Mutational analysis of a minibinder against a fibrillin domain protein

An interface made largely of leucine, valine and aromatic side chains poses a problem of fit: a binder must shield these groups from water without crowding them, and has few polar partners to fix its position. Such a site was examined on a plastid lipid-associated protein/fibrillin conserved domain-containing protein from unclassified Spirulinaceae. All structures and binding outcomes were computed, and none was measured.

Target sequence: MPLDIAFIASDWSTLSCLHSPMSDLDSSPPTAAIATLESLLSGPAPDRATLQAAIAQLERQRQRGTATDLAGCWLLIWTSGNGRFPARVVQCFTPETGHFENRLETPLGWLSVRSQATYTPQQRLEFVAKQARVELGALRFGLPLGSWAKGWLQTTYLDREWHLERGDRGGLALYHRLSN

Starting 64-residue minibinder: MKIEVTPKYGNKTIFISIDKDKGTLTVKVKDDDDDDDDVLIIYAAIALAYLLGGKIKEINIYFE

Backbone model:
């Protein structure tokens, strides 16, 4: 018996108009905005409006960063979309090689997409996905993706511990740096 | 315009394809008489679509 399952499986499927430049530059993040983000790590989650206001305040900072600042691995904390996937989501970037990986980690194993990427001076990570891997117990395989799965992610706030990014479909993702 | 693989998983034969033009992920499982493995396969399909960042618009899974 066939079982048809159709999903809209994207946290990135949101608003399309995110390229308007902010006209004002802020020199430092507000303490309250960062405290709101820290509540996601350790306390009760803030309500959606409070979190979105904190995010908007941080995005107005227009803080510049380099590929080195983005280097390493980051844990997904929050997204603007619906349909959160029940897995630990880790995003890693190695600027020296251009290796870019998104990984879902579960108790049964992991899945990943590995890409080649470049971080532009405009803080846009432009990537081309190369391979997906599935390693869930005995279910193990790879999918060569070629150039079909490509896109970009725009950094909108970056400091030592926090990374906000918007994808080419307008979705917002909040990451926290993973310690070594 | 398809990506196709046929992994083996125990005594099952799994056919996985992505139609790049339609954004359709299709999974077909032959010799299906094991309900515990079916959940893992469904999970893998959904997780894969999630990782592909909106390129997958539809997931079709068949247990035969």
């Amino acid at each position: 018996m066939p079982l048809d399952i159709a999903f809209i499986a994207s946290d990135w499927s949101t608003l399309s108009c995110l390229h308007s430049p902010m006209s004002d530059l802020d020199s430092s993040p507000p303490t309250a905005a960062i405290a709101t983000l820290e509540s996601l790590l350790s306390g009760p989650a803030p309500d959606r409006a409070t979190l979105q206001a904190a995010i908007a305040q941080l995005e107005r900072q227009r803080q510049r960063g380099t590929a080195t600042d983005l280097a390493g691995c980051w844990l997904l904390i929050w997204t603007s979309g619906n349909g959160r996937f029940p897995a630990r989501v880790v995003q890693c970037f190695t600027p020296e090689t251009g290796h870019f990986e998104n990984r879902l980690e579960t108790p049964l194993g992991w899945l990943s997409v590995r890409s080649q990427a470049t971080y532009t001076p405009q803080q846009r990570l432009e990537f081309v996905a190369k391979q997906a891997r599935v390693e869930l117990g005995a279910l193990r395989f790879g999918l060569p993706l070629g150039s079909w799965a490509k896109g970009w992610l725009q950094t909108t706030y970056l400091d030592r511990e926090w990374h906000l990014e918007r994808g080419d479909r307008g979705g917002l993702a909040l990451y926290h740096r993973l310690s070594n | 315009m398809k990506i196709e693989v046929t992994p083996k998983y125990g005594n099952k034969t799994i056919f996985i394809s992505i139609d790049k033009d339609k954004g359709t992920l299709t999974v077909k499982v032959k010799d299906d008489d094991d309900d515990d493995d079916d959940v893992l396969i469904i999970y893998a399909a959904i997780a894969l679509a999630y990782l592909l960042g909106g390129k997958i618009k539809e997931i079709n899974i068949y247990f035969e």

The binder's helix lay against target Phe85, Leu104, Leu111 and their neighbors, while its strands and loops covered the target stretch from Ala138 to Trp148. Each candidate was compared with the working design, the best obtained up to that point. Mutated residues are always the binder's.

1. The first candidate had serine in place of Leu51, which touched target Asn102, Leu104, Leu111, Ser112 and Val113, and histidine in place of Ile61, which had no steady partner. Predicted affinity was much lower, and no reliable complex emerged. Serine probably left an apolar patch uncovered, although the histidine may have disturbed the fold.

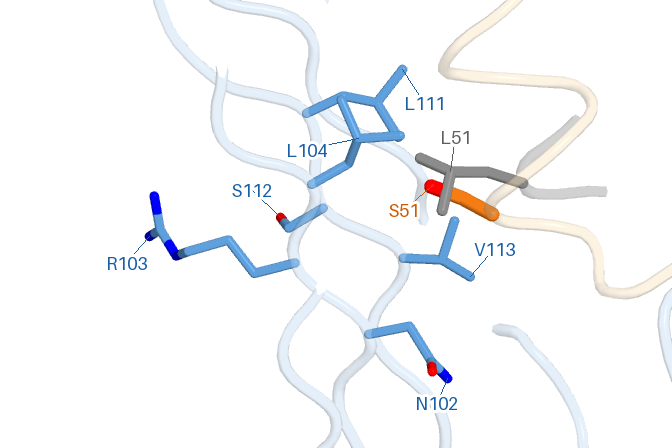
Serine (orange, new) in place of Leu51 (gray, old), with target Asn102, Leu104, Leu111 and Val113 (blue). These views use one predicted model apiece and draw its polar contacts as dashes; the text goes by what most predictions agree on, which may be fewer bonds.

2. Phenylalanine in place of Leu51 was combined with valine in place of Ala49, which had no steady target contact, and glutamine in place of Lys20, which touched target Trp148 and made a backbone hydrogen bond to it. The calculation strongly disfavored the set and gave no dependable pose. A rigid ring may fit poorly in the space leucine occupied.

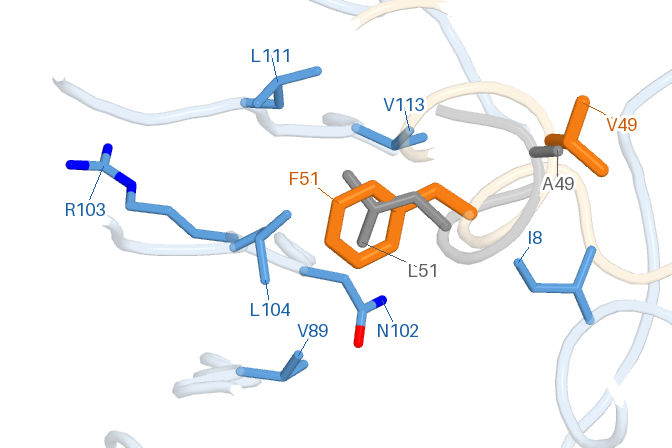
Phenylalanine in place of Leu51 and valine in place of Ala49, with target Val89, Leu104, Leu111 and Val113.

3. Methionine in place of Ile3, which contacted target Leu143, Pro144, Leu145 and Trp148, came with proline in place of Gly53, which grazed target Arg169, and arginine in place of the noncontacting Glu58. This was a poorer predicted binder. Pro53 reached target Trp12 and Arg58 formed a salt bridge with target Asp4, but Met3 lost Leu143 and Pro144. The new contacts may not have repaid the looser strand packing.

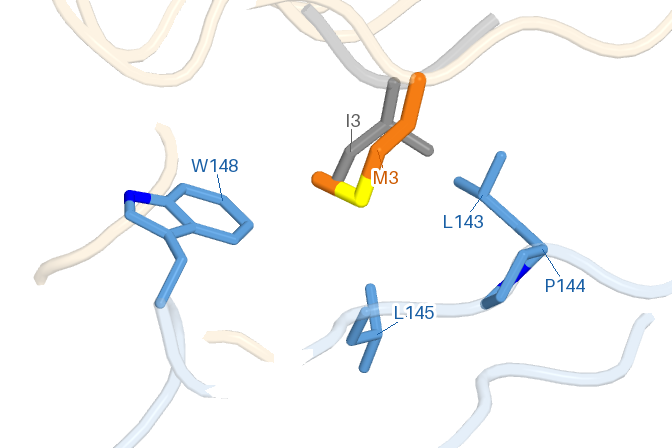
Methionine in place of Ile3, with target Leu143, Pro144, Leu145 and Trp148.

4. The next candidate carried lysine in place of Val5, which lay against target Phe141 and Leu143, and histidine in place of Ile46, which met target Phe85. Predicted affinity was higher, and this became the working design. Both new residues kept the old partners, lysine plausibly through its aliphatic stem. Binder Gly53 gained a backbone hydrogen bond to target Arg169, while some apolar contacts lapsed, so the contacts did not clearly explain the gain.

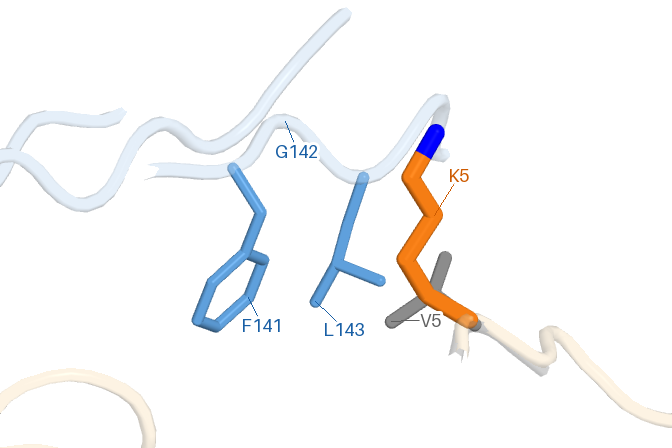
Lysine in place of Val5, with target Phe141, Gly142 and Leu143.

5. Proline in place of Lys20, the hydrogen-bonding partner of target Trp148, was paired with arginine in place of Lys55, which touched target Trp148 and Ala149. Predicted binding was essentially unchanged, and neither mutation was kept. Pro20 still touched Trp148 but lost the hydrogen bond. Arg55 reached target Phe127, bonded to the Lys150 backbone and formed a salt bridge with Asp168, but approached the like-charged Arg169. Gains and losses may have cancelled.

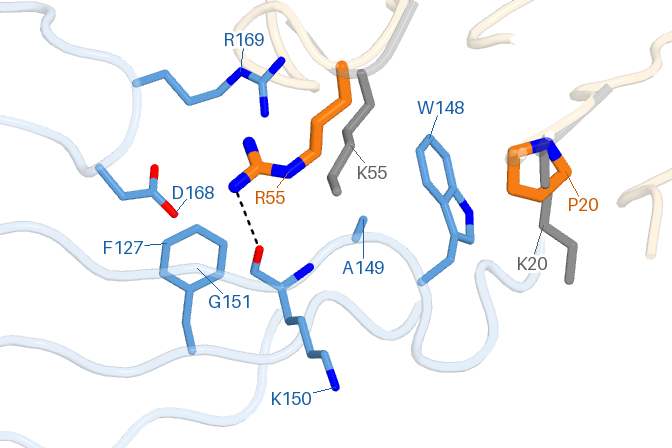
Arginine in place of Lys55 and proline in place of Lys20, with target Trp148, Lys150, Asp168 and Arg169.

6. The helix received lysine in place of Leu40, phenylalanine in place of Tyr43 and glycine in place of Ala47. On the target, Leu40 had touched Leu136, Ala47 had touched Phe85 and Leu111, and Tyr43 had contacted Phe85 and Thr106 and hydrogen-bonded to the Pro86 backbone. The calculation was indifferent, and the working design stood. Lys40 and Gly47 made only faint contact, while Phe43 lost the hydrogen bond but added Leu111 and Leu136, perhaps in compensation.

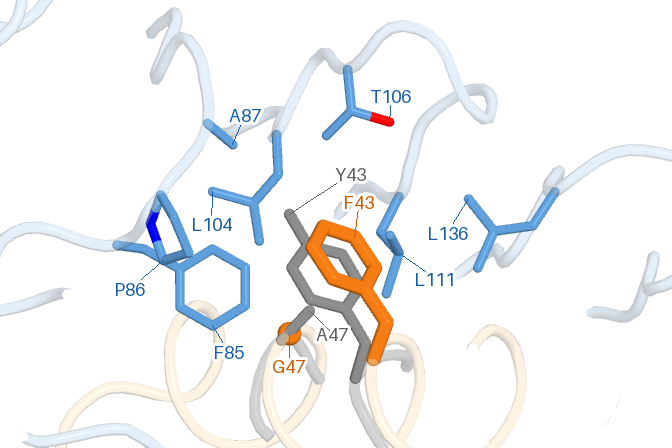
Phenylalanine in place of Tyr43 and glycine in place of Ala47, with target Phe85, Pro86, Thr106 and Leu111.

7. Tyrosine in place of Leu48, which skimmed target Leu111, Ala132 and Leu143, accompanied phenylalanine in place of Leu52, which touched target Leu145. The pair was predicted to weaken binding greatly, and the binder could not be placed with confidence. Aromatic rings on adjacent helical turns may have been too bulky.

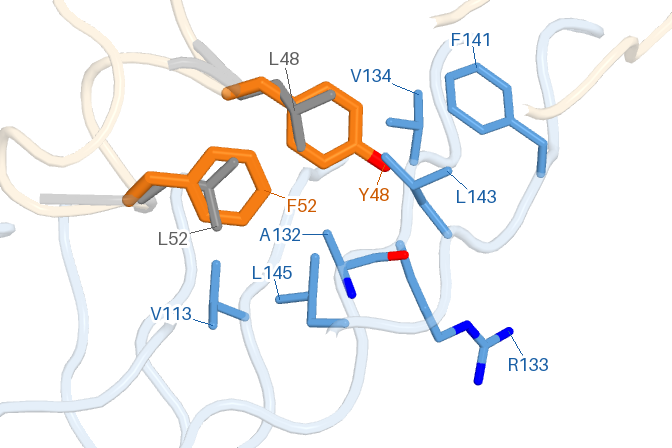
Tyrosine in place of Leu48 and phenylalanine in place of Leu52, with target Val113, Val134, Leu143 and Leu145.

8. This candidate had tyrosine in place of Ile16, methionine in place of Leu40 and lysine in place of Ala44. Ile16 had contacted target Phe141, Leu40 had met target Leu136, and Ala44 had sat lightly against target Leu111, Val134, Leu136 and Leu139. The combination was computed to be highly unfavorable, with no trustworthy pose. Burial of the Lys44 charge among apolar groups was one plausible cause.

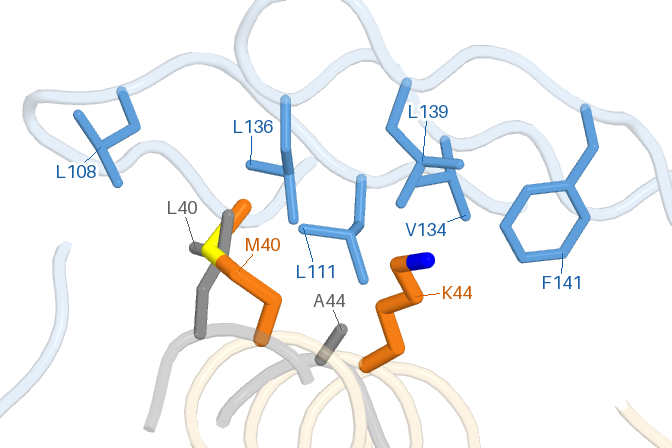
Lysine in place of Ala44 and methionine in place of Leu40, with target Leu111, Val134, Leu136 and Leu139.

9. Methionine in place of Ile14, which brushed target Leu139, was tested with arginine in place of Leu51, on the patch around target Leu111. Predicted affinity was lower. Met14 made firmer contact with Leu139, and Arg51 kept target Asn102, Leu104 and Leu111 but lost Ser112 and Val113. The hydrogen bond from binder Gly53 also disappeared. Arginine's stem probably imitated leucine only in part.

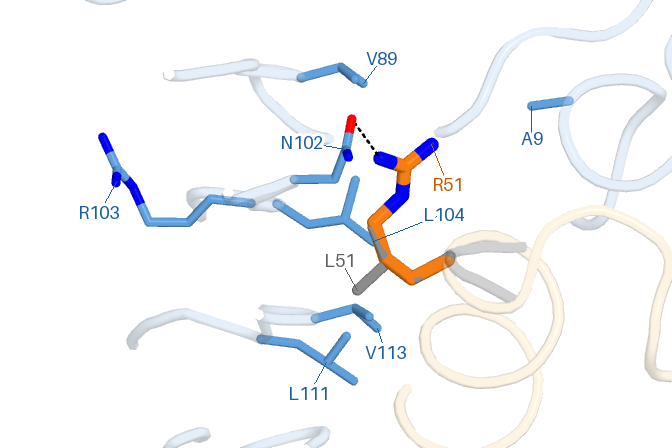
Arginine in place of Leu51, with target Asn102, Leu104, Leu111 and Val113.

10. Lysine in place of Tyr9, which rested on target Ala138 and Leu139, was joined by alanine in place of Tyr50, which covered target Phe85 and Leu104. The result was a far poorer predicted binder with no well-defined placement. Apolar coverage was presumably lost in separate regions at once, and the contributions could not be told apart.

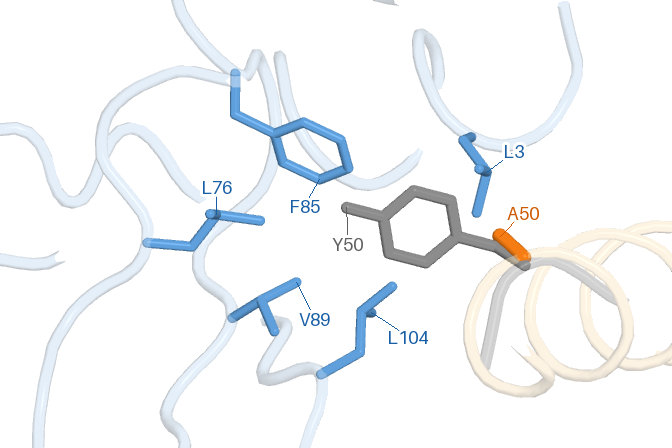
Alanine in place of Tyr50, with target Leu76, Phe85, Val89 and Leu104.

11. The mutations were isoleucine in place of Tyr9, beside target Ala138 and Leu139; leucine in place of Ile18, against target Trp148; and phenylalanine in place of Leu48, loosely touching target Leu111, Ala132 and Leu143. They were strongly disfavored by the calculation. Ile9 and Leu18 kept the same partners, Phe48 met Ala132, and binder Gly53 lost its hydrogen bond. These modest shifts explained little, although crowding by a ring at position 48 would agree with candidate 7.

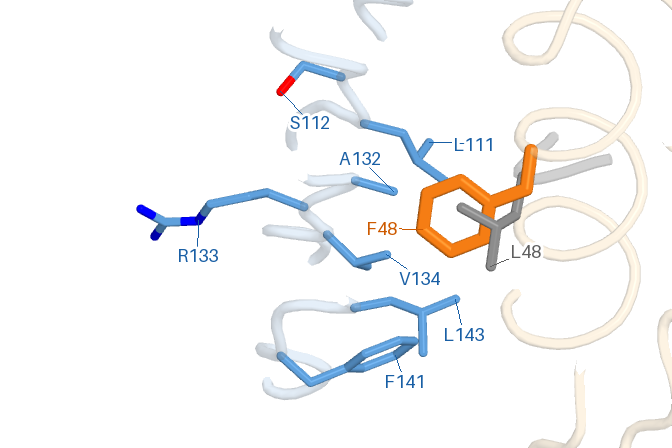
Phenylalanine in place of Leu48, with target Leu111, Ala132, Val134 and Leu143.

12. Glutamate in place of Ala47, which faced target Phe85 and Leu111, came with threonine in place of Ile14, near target Leu139, and arginine in place of Lys20, at target Trp148. Predicted affinity fell steeply, and the pose was uncertain. The likeliest cause was a carboxylate forced into a tight apolar space, where glycine had earlier been accommodated.

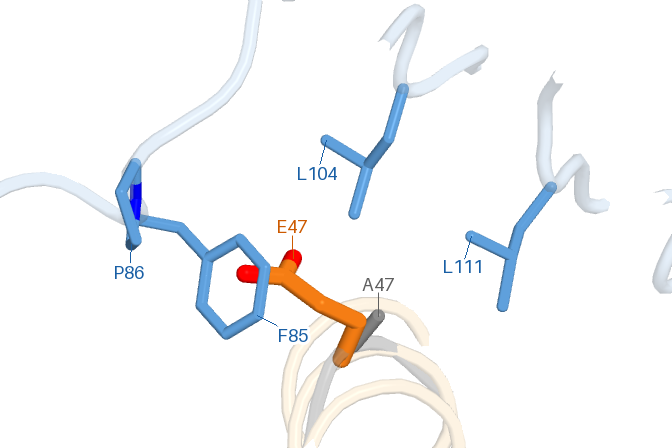
Glutamate in place of Ala47, overlaid on the earlier design's pose, with target Phe85, Pro86, Leu104 and Leu111.

13. Methionine in place of Leu51, on the patch around target Leu111, was combined with histidine in place of Leu52, next to target Leu145. These mutations were predicted to weaken binding severely and yielded no credible complex. Methionine is apolar but lacks leucine's branch, and histidine is polar, so either could have loosened the packing.

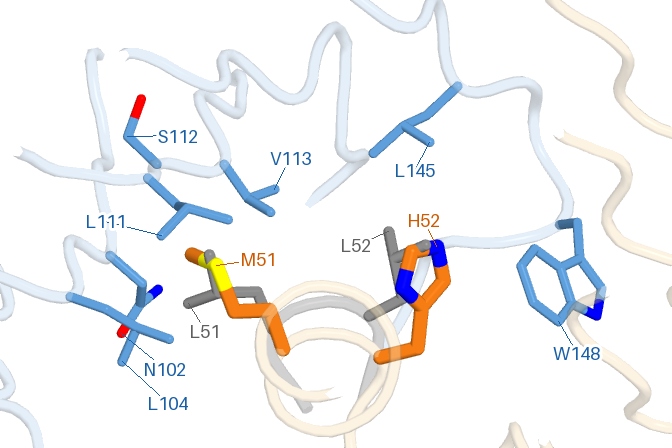
Methionine in place of Leu51 and histidine in place of Leu52, with target Leu104, Leu111, Val113 and Leu145.

14. Valine in place of Tyr9, which touched target Ala138 and Leu139, was introduced with leucine in place of the noncontacting Asp37 and isoleucine in place of Leu48, which made only glancing contacts. The calculation favored this candidate, which became the working design. Val9 kept both partners, Ile48 settled against target Val134, and binder Tyr43 gained target Leu111, although binder Lys5, Leu52 and Gly53 each lost an interaction. Better seating of the helix may have been responsible. Leu37 had no steady partner but could have stabilized the helix.

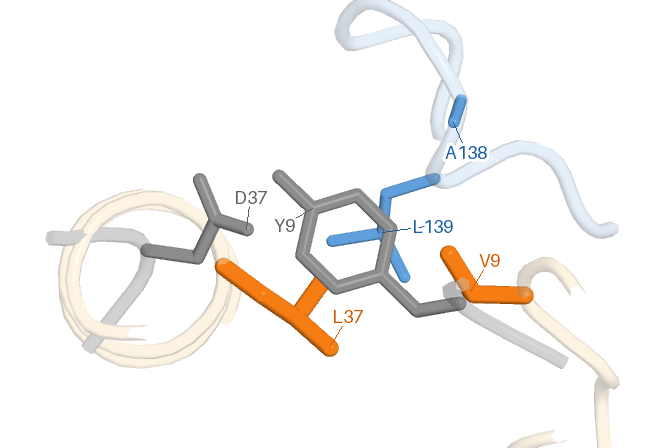
Valine in place of Tyr9 and leucine in place of Asp37, with target Ala138 and Leu139.

15. Glycine in place of Ala47, facing target Phe85 and Leu111, was paired with arginine in place of Lys55, beside target Trp148 and Ala149. Predicted affinity stayed about level, and the pair was not adopted. Gly47 made lighter contact, and Arg55 added a hydrogen bond to the target Lys150 backbone. As in candidates 5 and 6, these substitutions appeared tolerable without offering a net benefit.

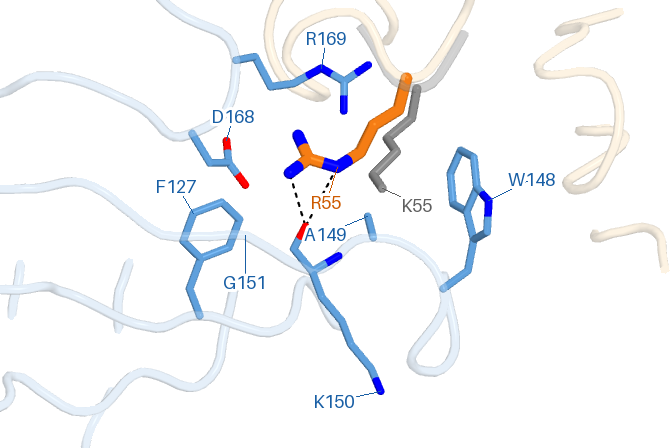
Arginine in place of Lys55, with target Trp148, Ala149 and Lys150.

16. Methionine in place of Ile3, which now touched target Leu143 and Leu145, accompanied serine in place of Val9, at target Ala138 and Leu139. The change was computed to be very unfavorable. Met3 traded Leu145 for target Pro144, and Ser9 lost Leu139 and only grazed Ala138. New apolar contacts elsewhere apparently could not offset the exposure of Leu139, a poorer fit at position 3, or both.

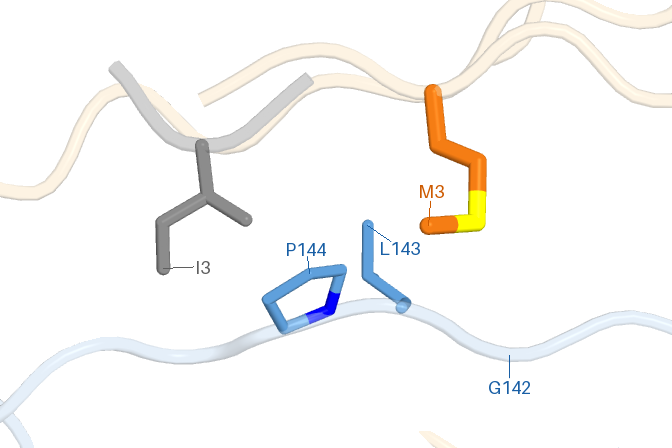
Methionine in place of Ile3, with the old binder overlaid on the new pose, beside target Gly142, Leu143 and Pro144.

17. Tyrosine in place of Ile18, which contacted target Leu143 and Trp148, was tested with arginine in place of Gly54, which lay near target Arg169. This was a much poorer predicted binder. Tyr18 kept Trp148 but lost Leu143, and Arg54 merely brushed target Ile8. The ring may have fitted badly, or the loop may have needed glycine's backbone freedom.

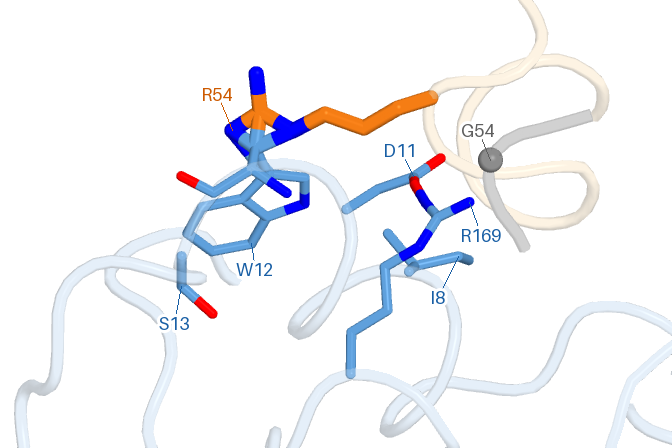
Arginine in place of Gly54, with target Ile8, Asp11, Trp12 and Arg169.

18. Valine in place of Lys20, at target Trp148, came with tyrosine in place of His46, at target Phe85, and leucine in place of Tyr50, at target Phe85 and Leu104. Predicted affinity was far lower. Val20 lost the hydrogen bond, Tyr46 had no steady contact, and Leu50 exchanged Leu104 for target Phe7. Binder Tyr43 and Ala47 also lost Phe85, and Tyr43 its bond to target Pro86, suggesting that the cluster around Phe85 had come apart.

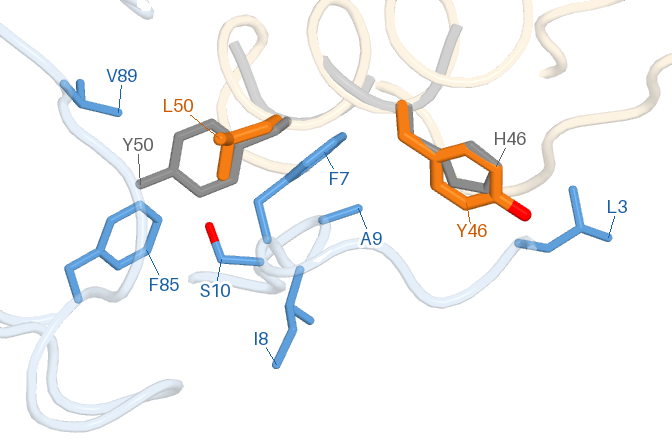
Leucine in place of Tyr50 and tyrosine in place of His46, with target Phe7, Phe85 and Val89.

Candidate 14 was the best overall, a better predicted binder than the start, with a confidently modelled interface. It carried Lys5 and His46 from candidate 4, together with Val9, Leu37 and Ile48.

Final sequence: MKIEKTPKVGNKTIFISIDKDKGTLTVKVKDDDDDDLDVLIIYAAHAIAYLLGGKIKEINIYFE

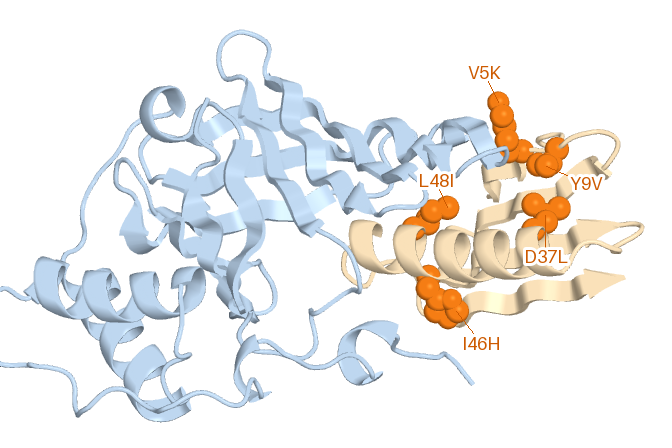
The final complex, with the target pale blue, the binder pale orange and side chains differing from the start as orange spheres.

Because every candidate combined mutations, individual preferences remained inferences. The predictions favored a closely fitted apolar helix, with binder Tyr43, His46, Ala47 and Tyr50 surrounding target Phe85, and binder Leu51 covering target Leu104, Leu111 and Val113. Every candidate that replaced Leu51, Leu52 or Tyr50 was disfavored. Position 47 suited a very small residue, and position 48 a branched aliphatic one against target Val134.

Outside the helix, the predictions favored binder Ile3, Ile16 and Ile18 over target Phe141, Leu143, Leu145 and Trp148, and an apolar residue such as valine at position 9 against target Leu139. Extra polar contacts from position 55 brought no net predicted gain. The changes to avoid were those found only in disfavored candidates, notably charges at binder positions 44, 47 and 51, aromatic rings at 18, 48, 51 and 52, methionine at 3, and polar residues at 9.